Minibinder changes against a cyanobacterial HTH domain-containing protein

The target is an HTH domain-containing protein from Cyanophyceae.

Target sequence: MSRHLERLLQLDTLIRSNQRYTAGGLALAVERSDRTVRSDLAFLRDRLNAPLLYSKTKGYHYTDPDWRLPSITLTLFNHSGQRKIITLA

Starting binder: QNVLSSGSGIYTLTIRLRNEKGELVIVIRFDRALEEFVIEHSEEIIENIVEAAREMGATEEQLREIIRRVREFIAEIRERRERRRRQ

Modelled complex:
Amino acid sequence: MSRHLERLLQLDTLIRSNQRYTAGGLALAVERSDRTVRSDLAFLRDRLNAPLLYSKTKGYHYTDPDWRLPSITLTLFNHSGQRKIITLA
Amino acid sequence: QNVLSSGSGIYTLTIRLRNEKGELVIVIRFDRALEEFVIEHSEEIIENIVEAAREMGATEEQLREIIRRVREFIAEIRERRERRRRQ
């Protein structure tokens, strides 16, 4: 999995954890700069339509708990009946 | 062998690789919301697809074919995006 995809998945998990993360807290948790994480948060909000909001009492959170990170799914089959499903983001 | 679909906001690529001993089928699906992401990170995504196909027993020739087809798919997605931007 690419580093960017990995980071977006990590951020999604942390945001859903309800631990009142600031951007700085998220950056520490994923071991990246504040600037990188703010760019990722903007990407989630602006490109992926995440209902992302910040408040002092909740930190970063989604206002719609049913929203989900869009995914890339890879499904593989062979004639021996082996099947593999991988989510790439 | 390559099928590009954008119905209902989902892109799908199906690759069927056949030889005398069997068939390997690979299906890649993603939400159109990830279009820009897939274009930007295409080589990393291809690396993940290749790794998974190798684990499923794809030959080196099949891996080269997978790479070629995924690149064609992404190029078509890029062209569709450019047409939309010109409108």
């Amino acid at each position: 999995m690419s580093r960017h995809l990995e980071r977006l998945l990590q951020l999604d998990t942390l945001i859903r954890s309800n631990q009142r993360y600031t951007a700085g807290g998220l950056a520490l948790a994923v071991e990246r700069s504040d600037r990188t994480v703010r760019s990722d948060l903007a990407f989630l909000r602006d490109r992926l339509n995440a209902p992302l909001l910040y408040s002092k009492t909740k930190g970063y959170h989604y206002t719609d708990p049913d929203w989900r990170l869009p995914s890339i799914t890879l499904t593989l089959f062979n004639h021996s009946g082996q099947r593999k499903i991988i989510t790439l983001a | 062998q390559n099928v590009l679909s954008s119905g209902s906001g989902i892109y799908t690529l199906t690759i069927r690789l056949r030889n005398e001993k069997g068939e390997l089928v690979i299906v890649i699906r993603f939400d159109r919301a990830l279009e820009e992401f897939v274009i930007e990170h295409s080589e990393e995504i291809i690396e993940n697809i290749v790794e998974a196909a190798r684990e499923m027993g794809a030959t080196e020739e099949q891996l080269r074919e997978i790479i070629r087809r995924v690149r064609e798919f992404i190029a078509e997605i890029r062209e569709r995006r450019e047409r939309r931007r010109r409108q």

All structures and binding outcomes here are computed predictions, not measurements.

1. E36D is made on the starting binder, which serves as the reference, meaning the best design so far. Binder E36, in the first helix, only grazes target R47. Carrying E36D, the predicted complex appears as stable as the reference. D36 forms a salt bridge with R47, but the new charge pair brings no clear gain, perhaps because water competes for both partners. The change is not kept.

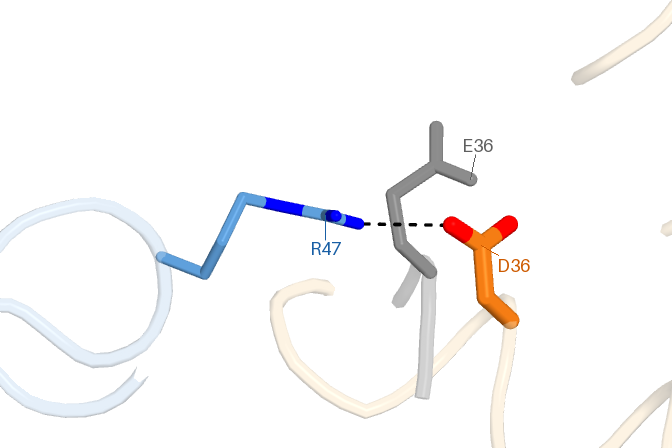
E36D beside target R47, with the old side chain in gray, the new one in orange and target residues in blue. These views use one predicted model apiece and draw its polar contacts as dashes; the text counts only contacts that most of the models share.

2. E23R+I49V alters the binder's second strand and first helix. E23 makes a backbone-to-backbone hydrogen bond with target H79, and I49 rests against target L74. Per the model, binding moves neither up nor down relative to the reference. R23 keeps the backbone bond despite the reversed charge, and V49 still reaches L74. Both contacts survive, which probably explains the tie. Neither change is kept.

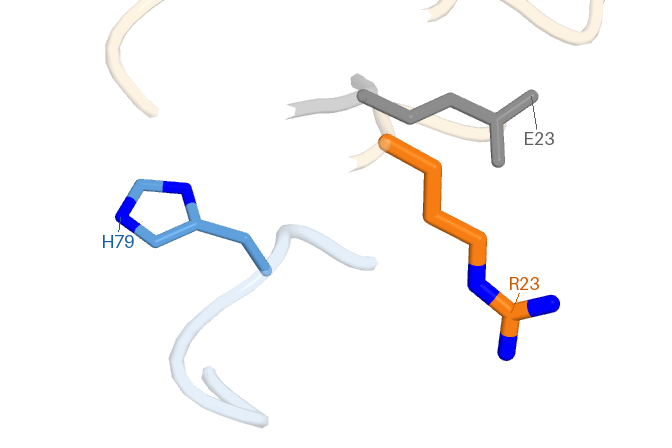
E23R and target H79.

3. V27T places a hydroxyl on the binder's second strand, where V27 pairs through its backbone with target T75. V27T vs. the reference: equivalent in predicted binding. T27 holds the same bond, although binder V25 loses its packing on target F77 and binder N48 its hydrogen bond to the backbone of target M1. Threonine is branched like valine and sits comfortably in strands, so it plausibly preserves the pairing. The reference stays.

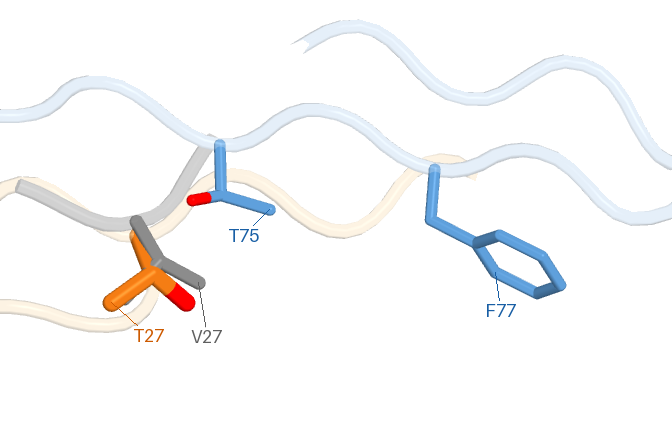
V27T with target T75 and F77.

4. V25D puts a charge on the same strand. Binder V25 shares a backbone hydrogen bond with target F77 and also packs against it. What V25D does to predicted binding is leave it as is. D25 retains both interactions, and binder E44 gains a hydrogen bond to the backbone of target S2. The main chain seems to matter more here than a hydrophobic side chain. V25 is retained.

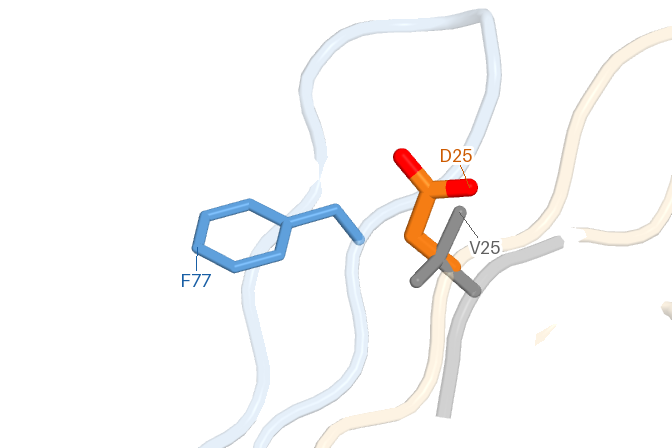
V25D and target F77.

5. F37R exchanges an aromatic ring for a positive charge in the binder's first helix. F37 lies against H4 and L5 in the target's N-terminal helix. Carrying F37R, the predicted complex appears less stable than the reference. The mutant cannot be placed reliably on the target, so its contacts are unknown. Arginine is probably a poor substitute for a ring on this partly hydrophobic surface, and nearby target R47 may repel it. F37 stays.

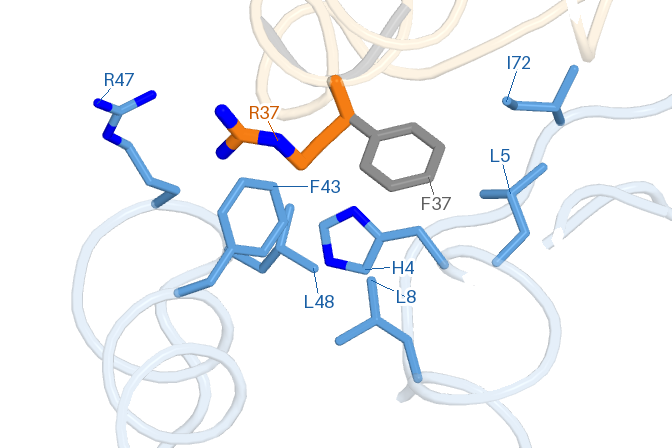
F37R, with the mutant laid onto the earlier design's pose, among target H4, L5, L8, F43, R47, L48 and I72.

6. E23A trims the binder residue whose backbone bonds to target H79 down to a methyl side chain. Per the model, binding after E23A moves neither up nor down. A23 makes the same bond. With glutamate, arginine and alanine all accommodated, this position appears to ask little of its side chain. The reference is unchanged.

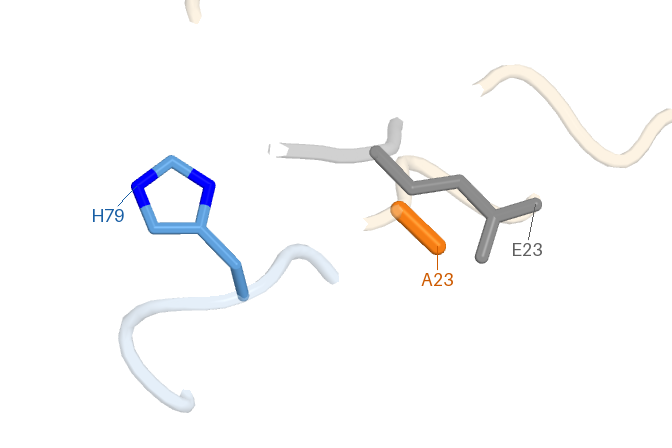
E23A and target H79.

7. E23Q+A52I combines another change at the binder's backbone link to target H79 with a larger residue in its first helix, where A52 packs on target L76. E23Q+A52I vs. the reference: weaker in predicted binding. No dependable pose emerges. Given the tolerance at position 23, the likelier cause is A52I, whose branched side chain may crowd L76 and push the helix away, but it is not tested alone. Both changes are dropped.

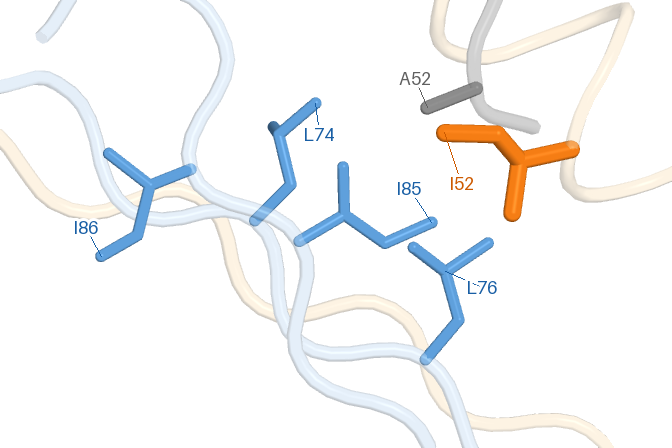
A52I near target L74, L76, I85 and I86.

8. H41F swaps one ring for another in the binder's first helix, where H41 makes only marginal contact with target H4. What H41F does to predicted binding is strengthen it. F41 packs against target H4, L5 and L8, and the larger, nonpolar ring probably covers those leucines better than histidine can. The wider interface shifts too. Binder I28 meets target L74, binder F37 reaches target P70, and binder E36 forms a salt bridge with target R47. Meanwhile binder R29 loses its backbone bond to target T73, and binder D31 and L34 lose contact with target P70 and S71, respectively. This mutant becomes the reference.

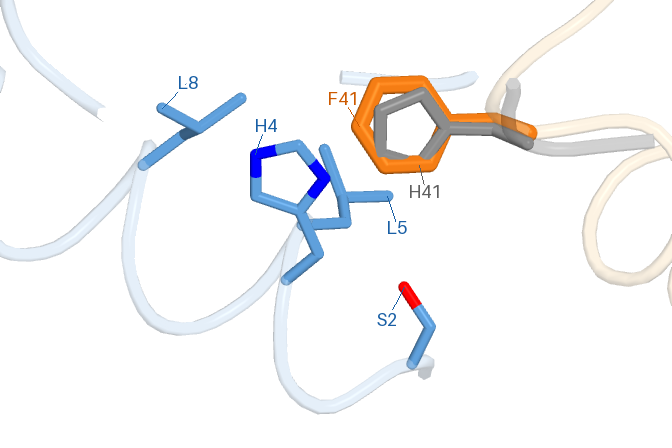
H41F, with the old binder laid onto the new pose, next to target S2, H4, L5 and L8.

9. I45V removes a single carbon one helical turn beyond F41. Binder I45 packs against L74 and L88, both on target strands. Carrying I45V, the predicted complex appears less stable than the reference. V45 has no consistent contact with the target, suggesting that valine is too short to reach these leucines. Binder F37 also loses target P70 and A89, and binder E40 its hydrogen bond to target H4. Some contacts return, including the backbone bond between binder R29 and target T73, but they apparently do not compensate. I45 stays.

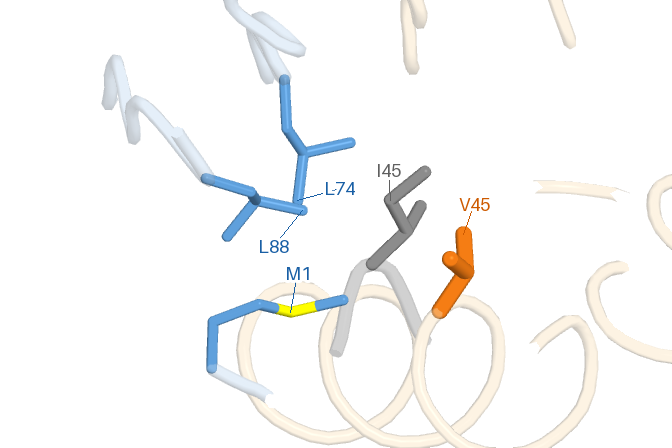
I45V with target M1, L74 and L88.

10. F37M+E47D makes two changes in the binder's first helix. F37 now lies against target L5, P70, I72 and A89, while binder E47 has no regular partner on the target. Per the model, binding moves sharply downward relative to the reference. The mutant has no trustworthy pose. Together with F37R, this suggests that position 37 needs the broad, rigid ring, which flexible methionine does not replace. Aspartate is less favorable in helices than glutamate, however, so E47D may share the blame. Neither change is kept.

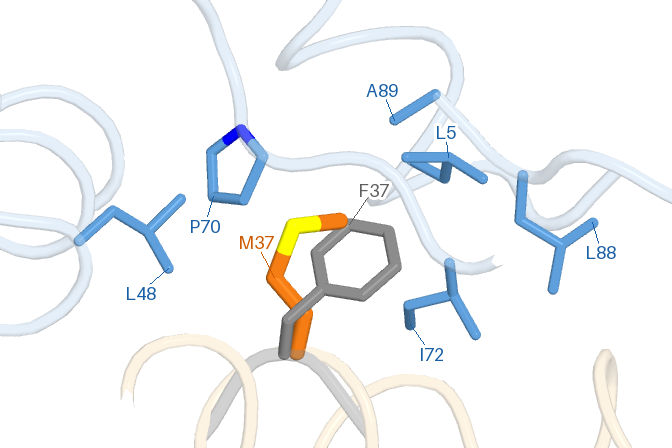
F37M among target L5, L48, P70, I72, L88 and A89.

11. V27R+E55Q adds a positive charge to the binder's strand and removes a negative one from its first helix. V27 bonds through its backbone to target T75, and E55 packs against target K84 and forms a salt bridge with it. V27R+E55Q vs. the reference: weaker in predicted binding. R27 keeps the backbone bond. Q55 still lies against K84, but a neutral hydrogen bond replaces the salt bridge. Lost charge attraction is a plausible cause, though a cost from arginine at 27 cannot be excluded. The pair is discarded.

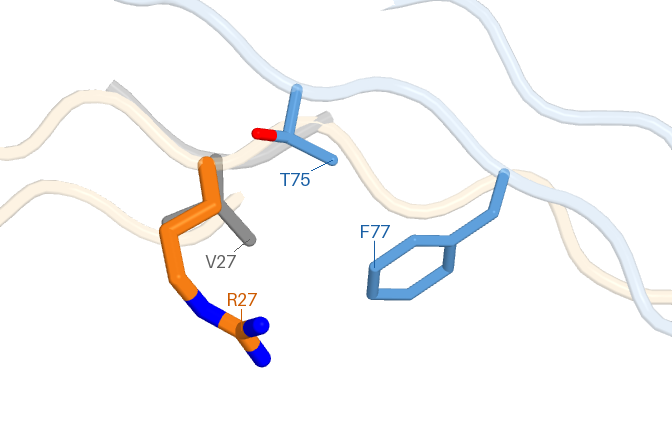
V27R with target T75 and F77.

12. L24E+F41K turns two hydrophobic binder residues into charged ones. L24, on the strand, only brushes target L76, F77 and N78, while F41 covers target H4, L5 and L8. What the pair does to predicted binding is weaken it greatly. No reliable placement is found. Lysine against the leucine patch would be costly and fits the preference seen with H41F, but glutamate at 24 could also disturb the strand. The reference stands.

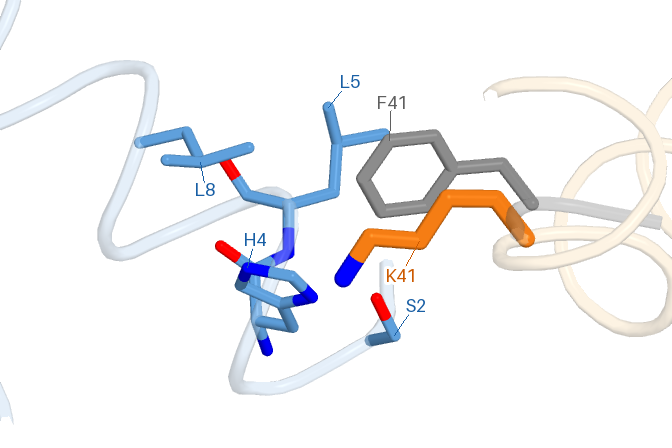
F41K, with the mutant laid onto the earlier design's pose, beside target S2, H4, L5 and L8.

13. L34A+E36D shortens two side chains near the start of the binder's first helix. L34 packs on target P70 and I72, and E36 rests against target R47 in a salt bridge. Carrying L34A+E36D, the predicted complex appears far more stable than the reference. A34 touches only P70, and D36 keeps both interactions with R47. Binder R29 regains its backbone bond to target T73 and binder F37 reaches target L48, while binder N48 loses target I86. Smaller side chains may let the helix and strand settle better against the target. E36D alone was neutral, which points toward L34A, but that was before H41F, so the credit cannot be assigned. Both changes enter the reference.

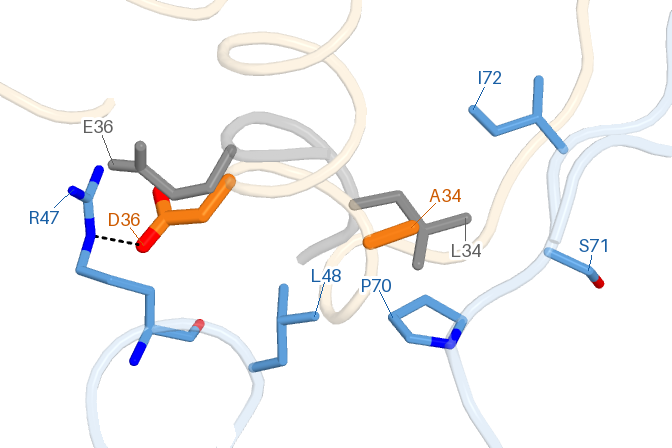
L34A+E36D with target R47, L48, P70, S71 and I72.

14. V27L+F41L puts leucine at two binder sites: V27, whose backbone pairs with target T75, and F41, which packs on target H4, L5 and L8. Per the model, binding after V27L+F41L moves downward. L27 preserves the backbone bond, while L41 touches H4 and L5 but falls short of L8. Binder E40 loses its packing on target H4, and binder M56 gains a backbone hydrogen bond to target N78. Position 41 seems to need reach as well as hydrophobicity, although leucine's weaker strand preference at 27 may contribute. Neither change is kept.

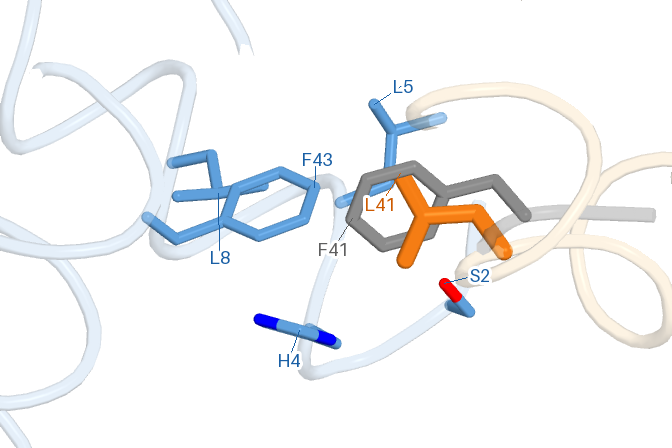
F41L with target S2, H4, L5, L8 and F43.

15. V27T returns, now on the binder carrying L34A+E36D+H41F, where V27 still pairs with the backbone of target T75. V27T vs. the reference: equivalent in predicted binding. As before, T27 keeps the bond and binder V25 loses its packing on target F77. The repeat suggests that either small, branched residue serves here, and that the packing on F77 is dispensable. V27 remains.

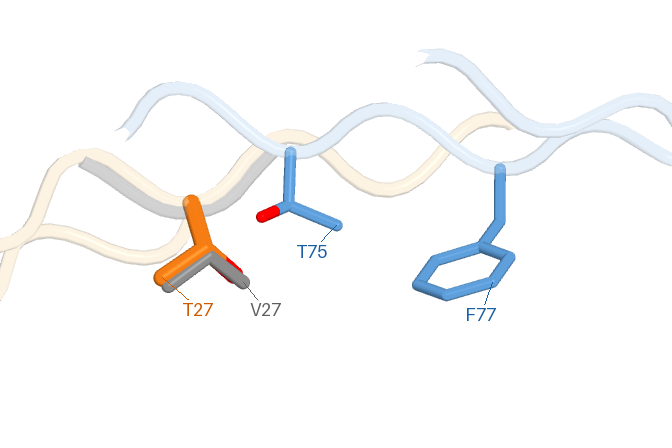
V27T with target T75 and F77.

16. K21Y+A33S alters a binder loop and the start of the first helix. K21 has no lasting target contact, and A33 just skims target P70. What K21Y+A33S does to predicted binding is strengthen it. Y21 still has no steady partner, S33 remains marginal at P70, and the only added contact is binder E44 packing on target L5. The contacts do not really explain the gain, and neither change is isolated. Both are carried forward.

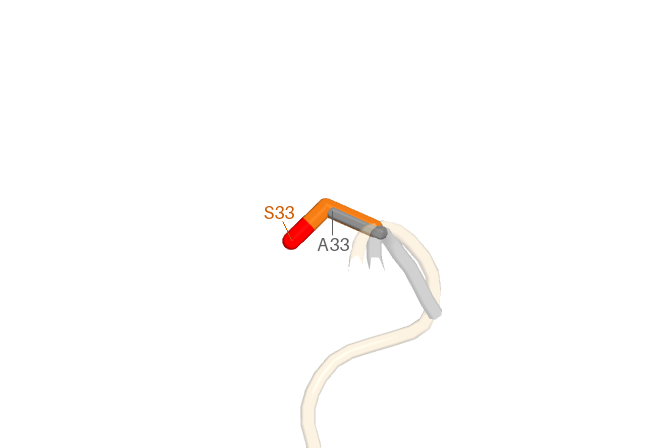
A33S, with no target residue close enough to be drawn.

The best design overall carries K21Y+A33S+L34A+E36D+H41F. It is predicted to bind far better than the starting binder, with a confidently modelled interface.

Final binder: QNVLSSGSGIYTLTIRLRNEYGELVIVIRFDRSAEDFVIEFSEEIIENIVEAAREMGATEEQLREIIRRVREFIAEIRERRERRRRQ

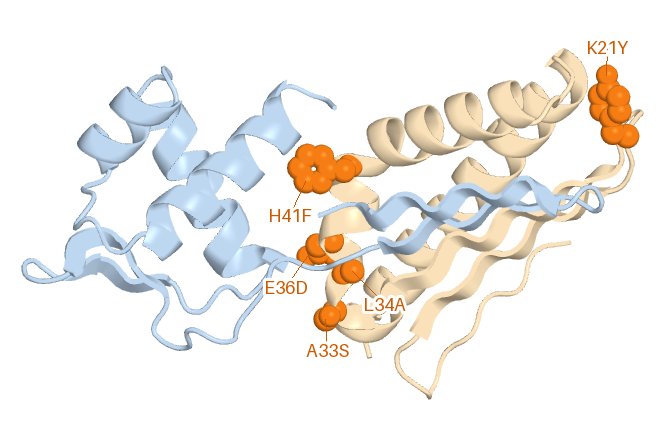
The whole final complex, with the target in pale blue, the binder in pale orange and side chains that differ from the start as orange spheres.

For this target, the predictions favor a strand that pairs with the target's own, backed by a helix that covers its hydrophobic surface. Binder positions 25, 27 and 29 bond through their backbones to target F77, T75 and T73. Side chains are fairly free at 23 and 25, and valine or threonine suits 27. Binder I26, I28 and F30 pack on target L76, L74 and I72, though none is varied here.

On the helix, the predictions favor phenylalanine at 37, against target L5, L48, P70, I72 and A89, and again at 41, against target H4, L5 and L8. Position 45 needs the reach of isoleucine toward target L88 and its hydrophobic neighbors, whereas 49 accepts valine. Alanine is favored at 34 and 52, with acidic residues at 36 and 55 facing target R47 and K84. Those four preferences rest on paired changes, as does the unexplained benefit of Y21 with S33.

The predictions argue against a charged or smaller residue in place of either helix phenylalanine and against shortening I45. More tentatively, they also disfavor added bulk at 52 and removal of the charge at 55.